# Nanobody loop mutations against Similichlamydia YbeY

## Sequences and site

Target, the endoribonuclease YbeY from Similichlamydia: MLLVTVENSQRDLVLCFRDLPTLVKRVLREVRVSASSVTLYFADIESICQLHAQFFGDPFPTDCISFPLHDHCSPPFRCSLLGEIFICPRTAVDYAQEKGKDPYEEVLLYLVHGLLHLSGFEDQSSKGRDAMLLKQEKIVSILLEQNLTLKPKVRVETLSESFSLLRI

Starting nanobody (VHH): QVQLVESGGGLVQAGGSLRLSCGASGTTLRFNEMGWYRQASGKQRELVASISNVGITEYADSVKGRFTISRDNAKNTVYLQMNSLKPEDTAVYYCKAVFERLGDYDEYWGQGTQVTVSS

The predicted pose of the binder on its target:
Amino acid sequence: MLLVTVENSQRDLVLCFRDLPTLVKRVLREVRVSASSVTLYFADIESICQLHAQFFGDPFPTDCISFPLHDHCSPPFRCSLLGEIFICPRTAVDYAQEKGKDPYEEVLLYLVHGLLHLSGFEDQSSKGRDAMLLKQEKIVSILLEQNLTLKPKVRVETLSESFSLLRI
Amino acid sequence: QVQLVESGGGLVQAGGSLRLSCGASGTTLRFNEMGWYRQASGKQRELVASISNVGITEYADSVKGRFTISRDNAKNTVYLQMNSLKPEDTAVYYCKAVFERLGDYDEYWGQGTQVTVSS
């Protein structure tokens, strides 16, 4: 049984965590990894920059940071503690706004990217980067088809009240 | 389309000062690493200074204490204040912006501005 622990300390994007355990299990199944726990942090930009500086000597903002808590190099494997992922939704919102894309799909991509890193995928070589990109795109497509996202539910209101209440 | 335009170069006496500016269009710079590079005649381009989106800076040893990189996100502009200039600082100075996403890099360069320091 997988335990997904979530800490959310940011207010740049409203997130729904209802489907998050199912979402993570689906990703790990796709890459043939079994774990007992993973911890996900949704951090503001100041916090992710501080972590980046503290642990990597690089104060530049980033989309996500992954800390594996096991020594496996590639799937398939089983472990107790998969690791920790810090995700910056502000980075996703800003990118999506600039490119005319959906910020919820961008945050989803960051989460999948982080889970692949915890699963032993690497993107330092060109071959590894190409393999990781392909896997990310496939998994995101599967998750979107199954409506496994971080998007909040929309409450339907009568049309006489306001159109703005139909958006999230 | 991202465009970077440098300005503020020119001729200056040794010991003098110049302030270079790099303005951007087609993107916001608030999330980019920004850098100043220089290329002297017949030499390879070298890093002079860089600044993160949160204001953390790095400098080449040859310019530490004399040059200061800064950014003004409201004006979408990065600056290089160059003090105590030496003839060895003579070069074309280029602005660079780096956009990084999920291990992929996009980098953009300006056309450069000439700085000439006379003895």

The site on YbeY was rich in acidic and aromatic residues. Helices contributed Asp94, Tyr95, Gln97, Glu98, Lys99, Glu106, Leu109, Tyr110, His113, Arg129 and Gln136. Loops contributed Asp58, Pro59, Phe60, Asp63 and Asp123, and a strand contributed Cys64.

Every structure and binding outcome reported here was computed, and none was measured. Residues are numbered sequentially along each chain, without an antibody numbering scheme. All mutations were in the nanobody, and each mutant was built on and compared with the best design so far, called the template.

## The three binding loops

The starting nanobody, which could not be placed reliably on the target, served as the initial template. Mutation of phenylalanine 99 to leucine in CDR3 was predicted to put the design behind it. The smaller, nonaromatic side chain left the binding mode uncertain, so no contact could account for the decline.

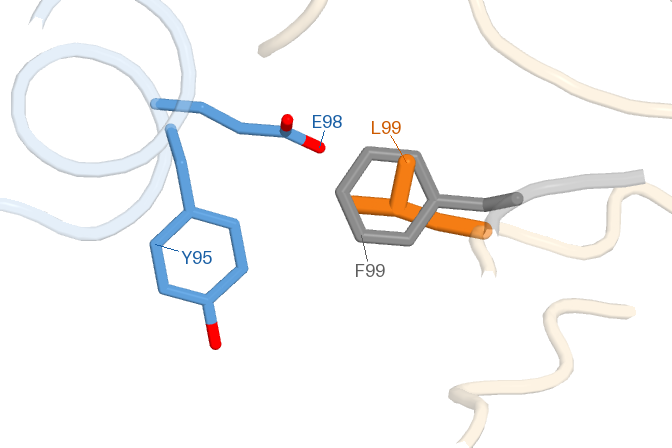
Phenylalanine 99 to leucine near target Tyr95 and Glu98, with the old side chain gray, the new one orange and target residues blue. In every panel, a dashed line is a polar contact in that particular model; some don't hold up in repeat predictions, and the text doesn't count them.

Isoleucine 56 to phenylalanine in CDR2 was expected to impair binding. The added aromatic ring did not produce a well-defined complex.

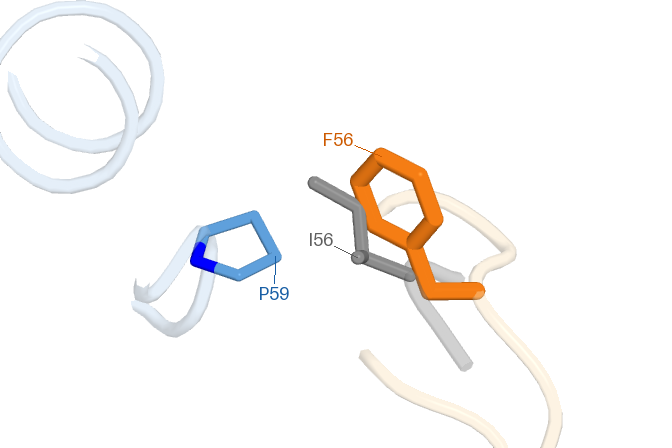
Isoleucine 56 to phenylalanine, shown with target Pro59.

Applied together, glycine 26 to asparagine in CDR1 and arginine 101 to asparagine in CDR3 were predicted to be detrimental. The pair restricted a flexible backbone position and removed a positive charge, but their effects could not be separated and the placement remained unresolved.

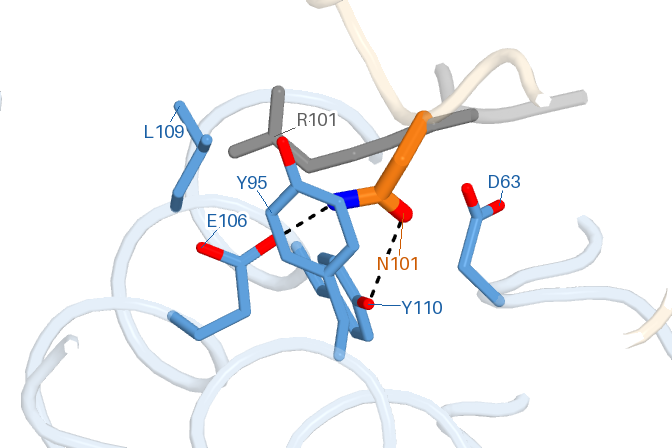
Arginine 101 to asparagine, shown with target Asp63, Tyr95, Glu106 and Tyr110.

Under arginine 30 to lysine in CDR1 and arginine 101 to leucine, predicted affinity went down. The former preserved a charge and the latter removed one. No dependable interface emerged to show which mattered.

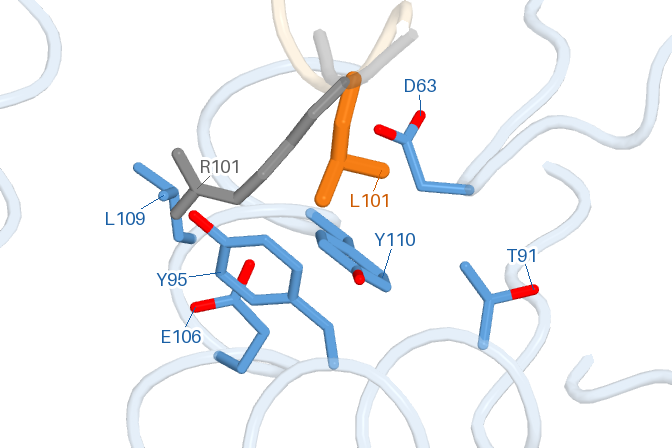
Arginine 101 to leucine, shown with target Tyr95, Glu106, Leu109 and Tyr110.

A mutant combining asparagine 53 to phenylalanine in CDR2 with leucine 102 to isoleucine in CDR3 was expected to trail the template. It made CDR2 more hydrophobic and altered side-chain branching in CDR3, without settling into a defined orientation.

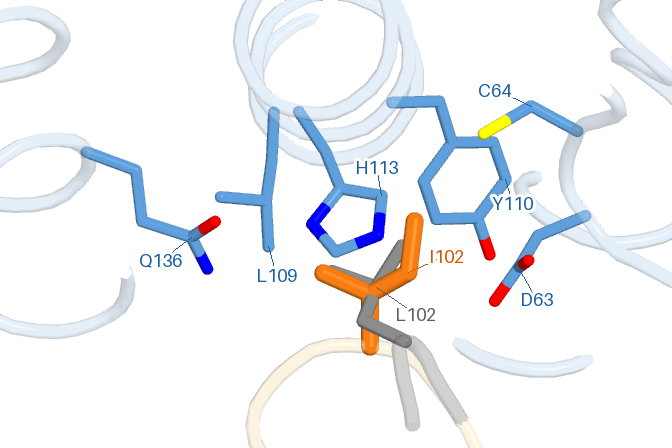
Leucine 102 to isoleucine, shown with target Asp63, Leu109, Tyr110 and His113.

Arginine 101 to leucine with leucine 102 to lysine weakened predicted binding. This pair effectively moved the positive charge one position along CDR3, and the complex stayed uncertain.

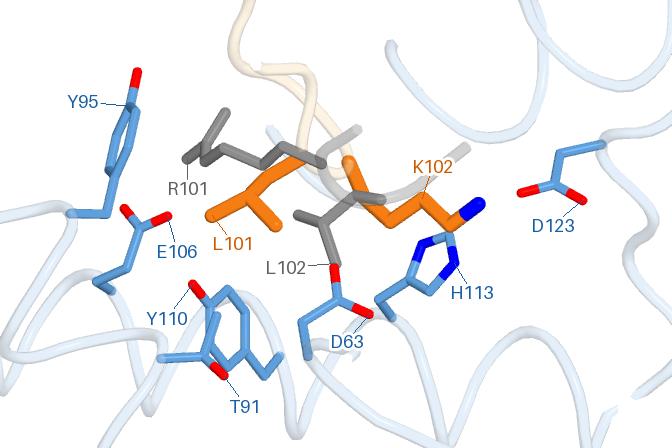
Arginine 101 to leucine and leucine 102 to lysine, shown with target Asp63, Glu106, Tyr110 and Asp123.

Valine 54 to phenylalanine in CDR2, together with arginine 101 to valine, was predicted to be unfavorable. No trustworthy contacts were available to explain the result, and the starting sequence remained the template.

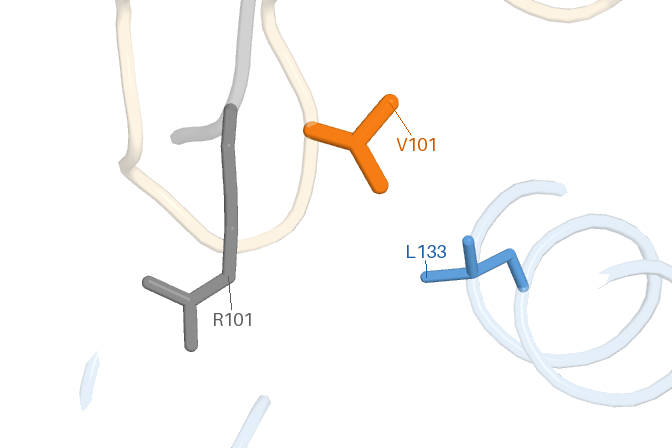
Arginine 101 to valine near target Leu133, with the template superimposed on the mutant's model.

## CDR1 positions 28 and 27

Under threonine 28 to leucine, predicted affinity rose sharply. The nanobody now adopted a well-defined pose, with Leu28 resting against target Tyr95 and Glu98. Leucine is larger and more hydrophobic than threonine, and plausibly anchored CDR1 by covering the tyrosine ring and the carbon portion of the glutamate side chain. This mutant became the template.

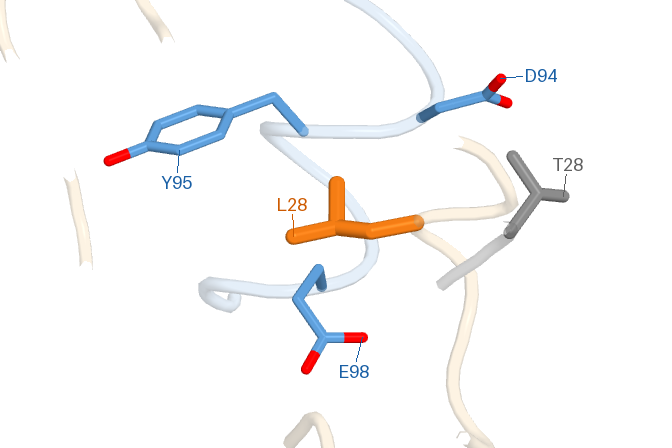
Threonine 28 to leucine near target Asp94, Tyr95 and Glu98, with the earlier nanobody superimposed on the mutant's model.

The threonine 27 to methionine mutant was predicted to fall far behind this template. Thr27 had hydrogen-bonded to the backbone of target Asp94 and Glu98, made further hydrogen bonds with Glu98, and lain against Gln97. With methionine, the defined pose disappeared. A long side chain without a hydroxyl apparently did not suit this close, polar approach to the helix.

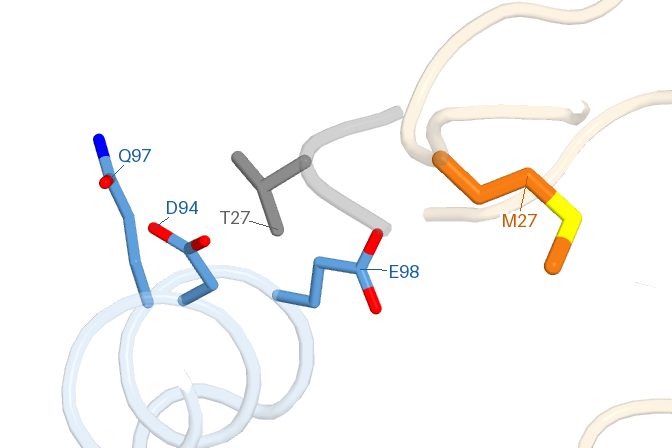
Threonine 27 to methionine, shown with target Asp94, Gln97 and Glu98.

## CDR3 positions 102 and 101

Leucine 102 to isoleucine, this time alone, was expected to impair binding severely. Leu102 had formed a backbone hydrogen bond to target Asp63 and nestled among Asp63, Leu109, Tyr110 and His113. Isoleucine kept the hydrogen bond and most of the packing but no longer reached Leu109, suggesting that branching next to the backbone fitted this pocket poorly. Contacts also shifted elsewhere, including around CDR1, so the cause may not have been purely local.

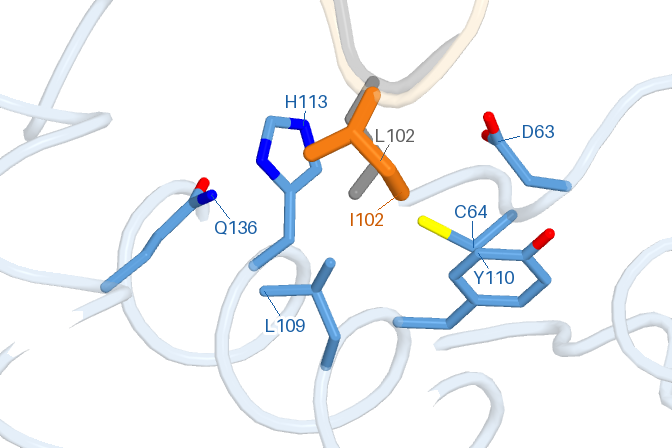
Leucine 102 to isoleucine, with target Asp63, Cys64, Leu109, Tyr110 and His113 drawn.

Applied to the same template, arginine 101 to tryptophan was predicted to be detrimental. Arg101 had lain against target Tyr95 and formed a salt bridge with Glu106. Tryptophan retained the Tyr95 contact, added packing with Asp63, Thr91 and Tyr110, and hydrogen-bonded to Glu106 and Tyr110. The pose shifted, and binder Arg30 paired with target Asp58. The broader contact evidently did not offset the lost charge pair or the displacement.

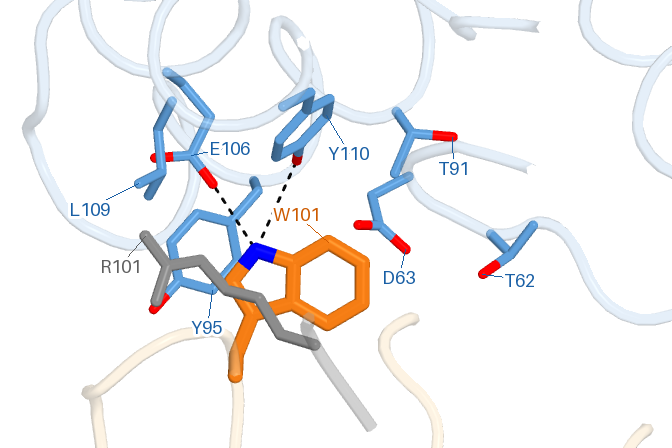
Arginine 101 to tryptophan, shown with target Asp63, Thr91, Tyr95, Glu106 and Tyr110.

## Positions 30, 101, 53 and 102

Under arginine 30 to leucine in CDR1, predicted affinity held about steady. Arg30 had packed against target Phe60 and Pro61 and hydrogen-bonded to the Pro61 backbone. Leucine kept only the packing, which suggested that nonpolar contact was sufficient here. The hydrogen bonds from binder Gln1 to target Glu98 and from binder Thr27 to target Asp94 also disappeared, with no clear net cost. The template kept its arginine.

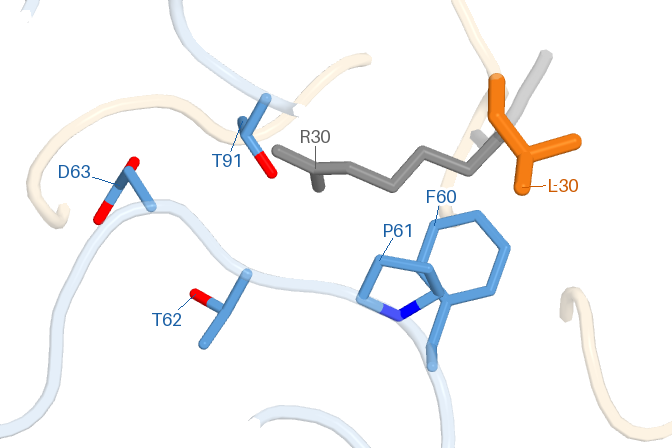
Arginine 30 to leucine, shown with target Phe60, Pro61 and Thr62.

Arginine 101 to methionine in CDR3 was expected to place the design well below the template. Methionine resembles the flexible stem of arginine but cannot form its salt bridge with target Glu106, and the mutant had no reliable pose. Tryptophan, which could still donate a hydrogen bond to Glu106, had fared less badly, pointing to a need for a polar link to this glutamate.

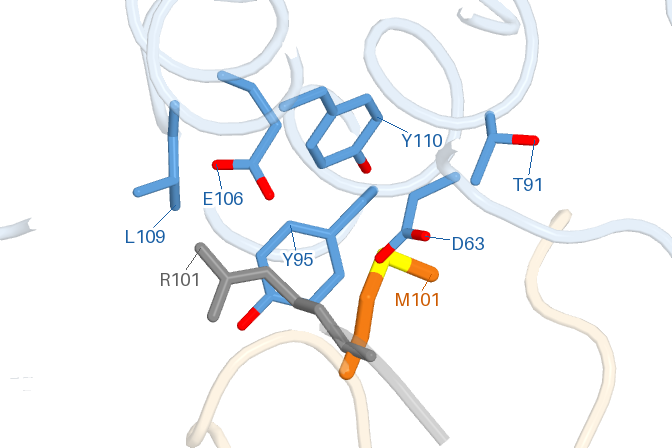
Arginine 101 to methionine, shown with target Tyr95, Glu106 and Tyr110.

Asparagine 53 to aspartate in CDR2 caused a large loss of predicted binding. Asn53 had hydrogen-bonded to target Asp58 and touched Phe60, whereas the mutant could not be positioned with confidence. Because the two side chains are nearly the same shape, repulsion between the new negative charge and Asp58 was the likeliest explanation.

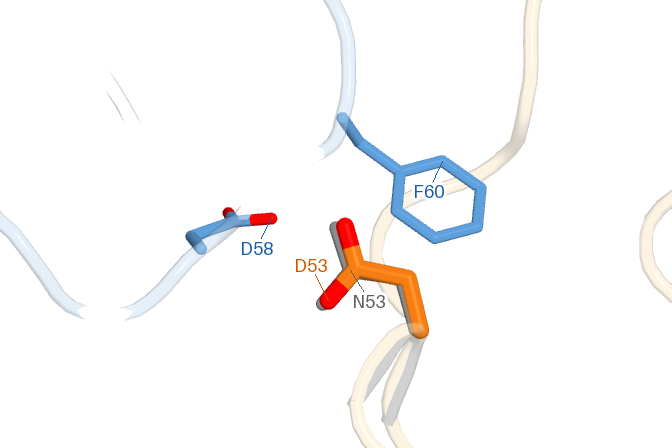
Asparagine 53 to aspartate near target Asp58 and Phe60, with the mutant superimposed on the template's pose.

Leucine 102 to methionine in CDR3 was predicted to be unfavorable. Methionine preserved the backbone hydrogen bond to target Asp63 and all of leucine's packing partners, so the local contacts did not explain the decline. Its greater flexibility may have carried a cost. It nevertheless did less harm than isoleucine, consistent with a benefit from reaching target Leu109.

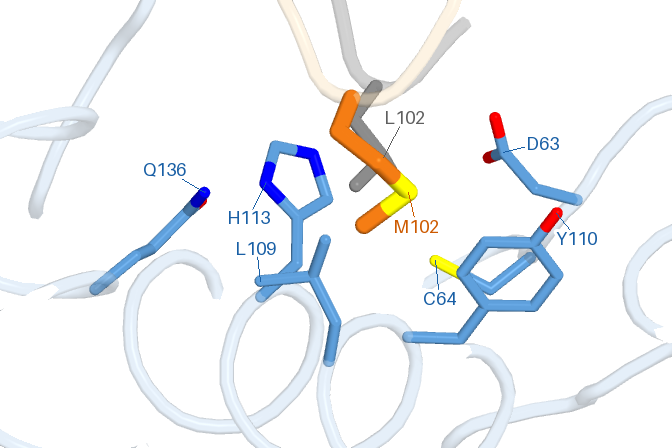
Leucine 102 to methionine, shown with target Asp63, Leu109, Tyr110 and His113.

## Positions 26, 101, 31 and 53

Under glycine 26 to tryptophan in CDR1, predicted affinity went up. Glycine had only grazed target Glu98, whereas tryptophan lay against both Glu98 and Lys99. Its broad ring probably covered the carbon chains of these residues, a surface that glycine or a short polar side chain would leave exposed.

Binder Leu28 also gained packing with target Asp94 and Gln97 and a backbone hydrogen bond to Glu98. Binder Gln1 and Val2 lost their backbone hydrogen bonds to Glu98, and Thr27 lost its bond to Asp94. The mutant became the template.

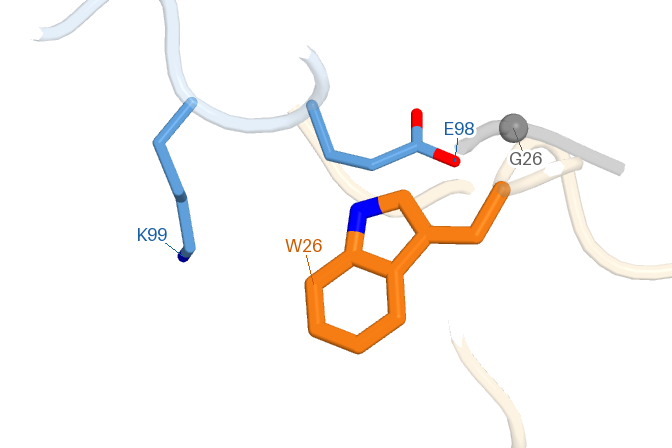
Glycine 26 to tryptophan, shown with target Glu98 and Lys99.

The arginine 101 to isoleucine mutant was predicted to come out far behind the new template. Arg101 had still contacted target Tyr95 and paired with Glu106, and its replacement left no well-defined complex. As with methionine, a purely nonpolar side chain appeared unable to stand in for that charge pair, even with Trp26 present in CDR1.

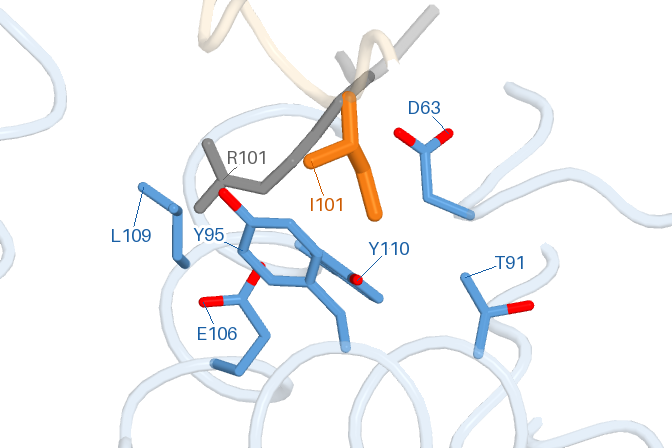
Arginine 101 to isoleucine, shown with target Asp63, Tyr95, Glu106 and Tyr110.

Phenylalanine 31 to leucine in CDR1, combined with asparagine 53 to glycine in CDR2, was predicted to improve binding. Phe31 had made no consistent contact, while Asn53 had engaged target Asp58 and Phe60. Both replacements only brushed Phe60. Binder Asn32 gained packing against that ring, while binder Val54 lost contact with target Asp58 and binder Leu28 with target Asp94.

The smaller residues may have let the loops settle around Phe60, although neither mutation could be credited separately. The hydrogen bond to Asp58 was evidently dispensable in this combination, supporting repulsion as the reason for the earlier aspartate result. Both mutations were retained.

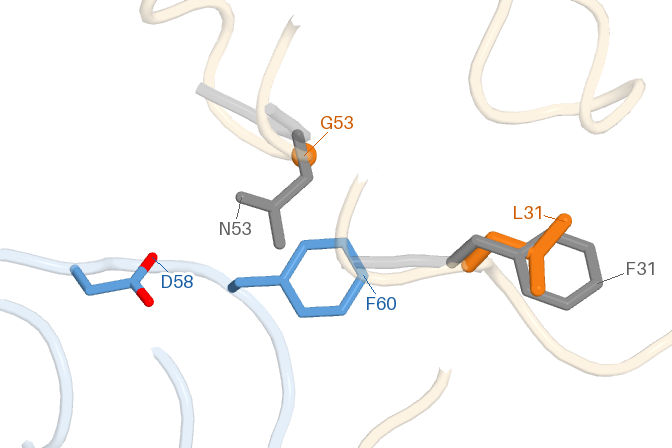
Asparagine 53 to glycine and phenylalanine 31 to leucine, shown with target Asp58 and Phe60.

## The complete interface

The best design overall carried four mutations: glycine 26 to tryptophan, threonine 28 to leucine, phenylalanine 31 to leucine and asparagine 53 to glycine. It was predicted to bind far better than the starting nanobody, through a confidently modelled interface.

Final nanobody: QVQLVESGGGLVQAGGSLRLSCGASWTLLRLNEMGWYRQASGKQRELVASISGVGITEYADSVKGRFTISRDNAKNTVYLQMNSLKPEDTAVYYCKAVFERLGDYDEYWGQGTQVTVSS

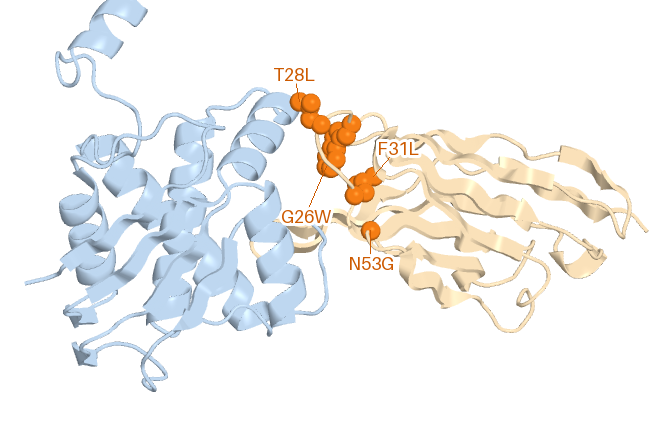
The whole final complex, with the target pale blue, the nanobody pale orange and the side chains that differ from the start as orange spheres.

## What the target favors

Along the target helix from Asp94 to Lys99, the predictions favored substantial hydrophobic side chains in CDR1. Leucine at binder position 28 gave the largest gain, and tryptophan at 26 added to it. In the final model, Trp26, Leu28 and Leu29 all lay against target Glu98, which also hydrogen-bonded to the backbone of binder Thr27 and Leu28. Small, polar threonine was strongly preferred to methionine at 27. Binder Leu29 and Phe99 contacted target Tyr95, and binder Gln1 hydrogen-bonded to target Lys99.

In CDR3, the predictions favored arginine at 101, for its salt bridge with target Glu106 and packing on Tyr95. They favored leucine at 102, among target Asp63, Leu109, Tyr110 and His113. Binder Asp104 formed a further salt bridge with target Arg129, although no mutant tested its contribution.

Around target Phe60, the modelled contacts were mainly packing, supplied by binder Arg30, Asn32 and Val54. Position 30 tolerated leucine, and smaller residues at 31 and 53 were favored as a pair. The changes most strongly disfavored by the predictions were a negative charge at binder position 53 beside target Asp58, methionine at 27, a purely nonpolar residue at 101, and isoleucine at 102.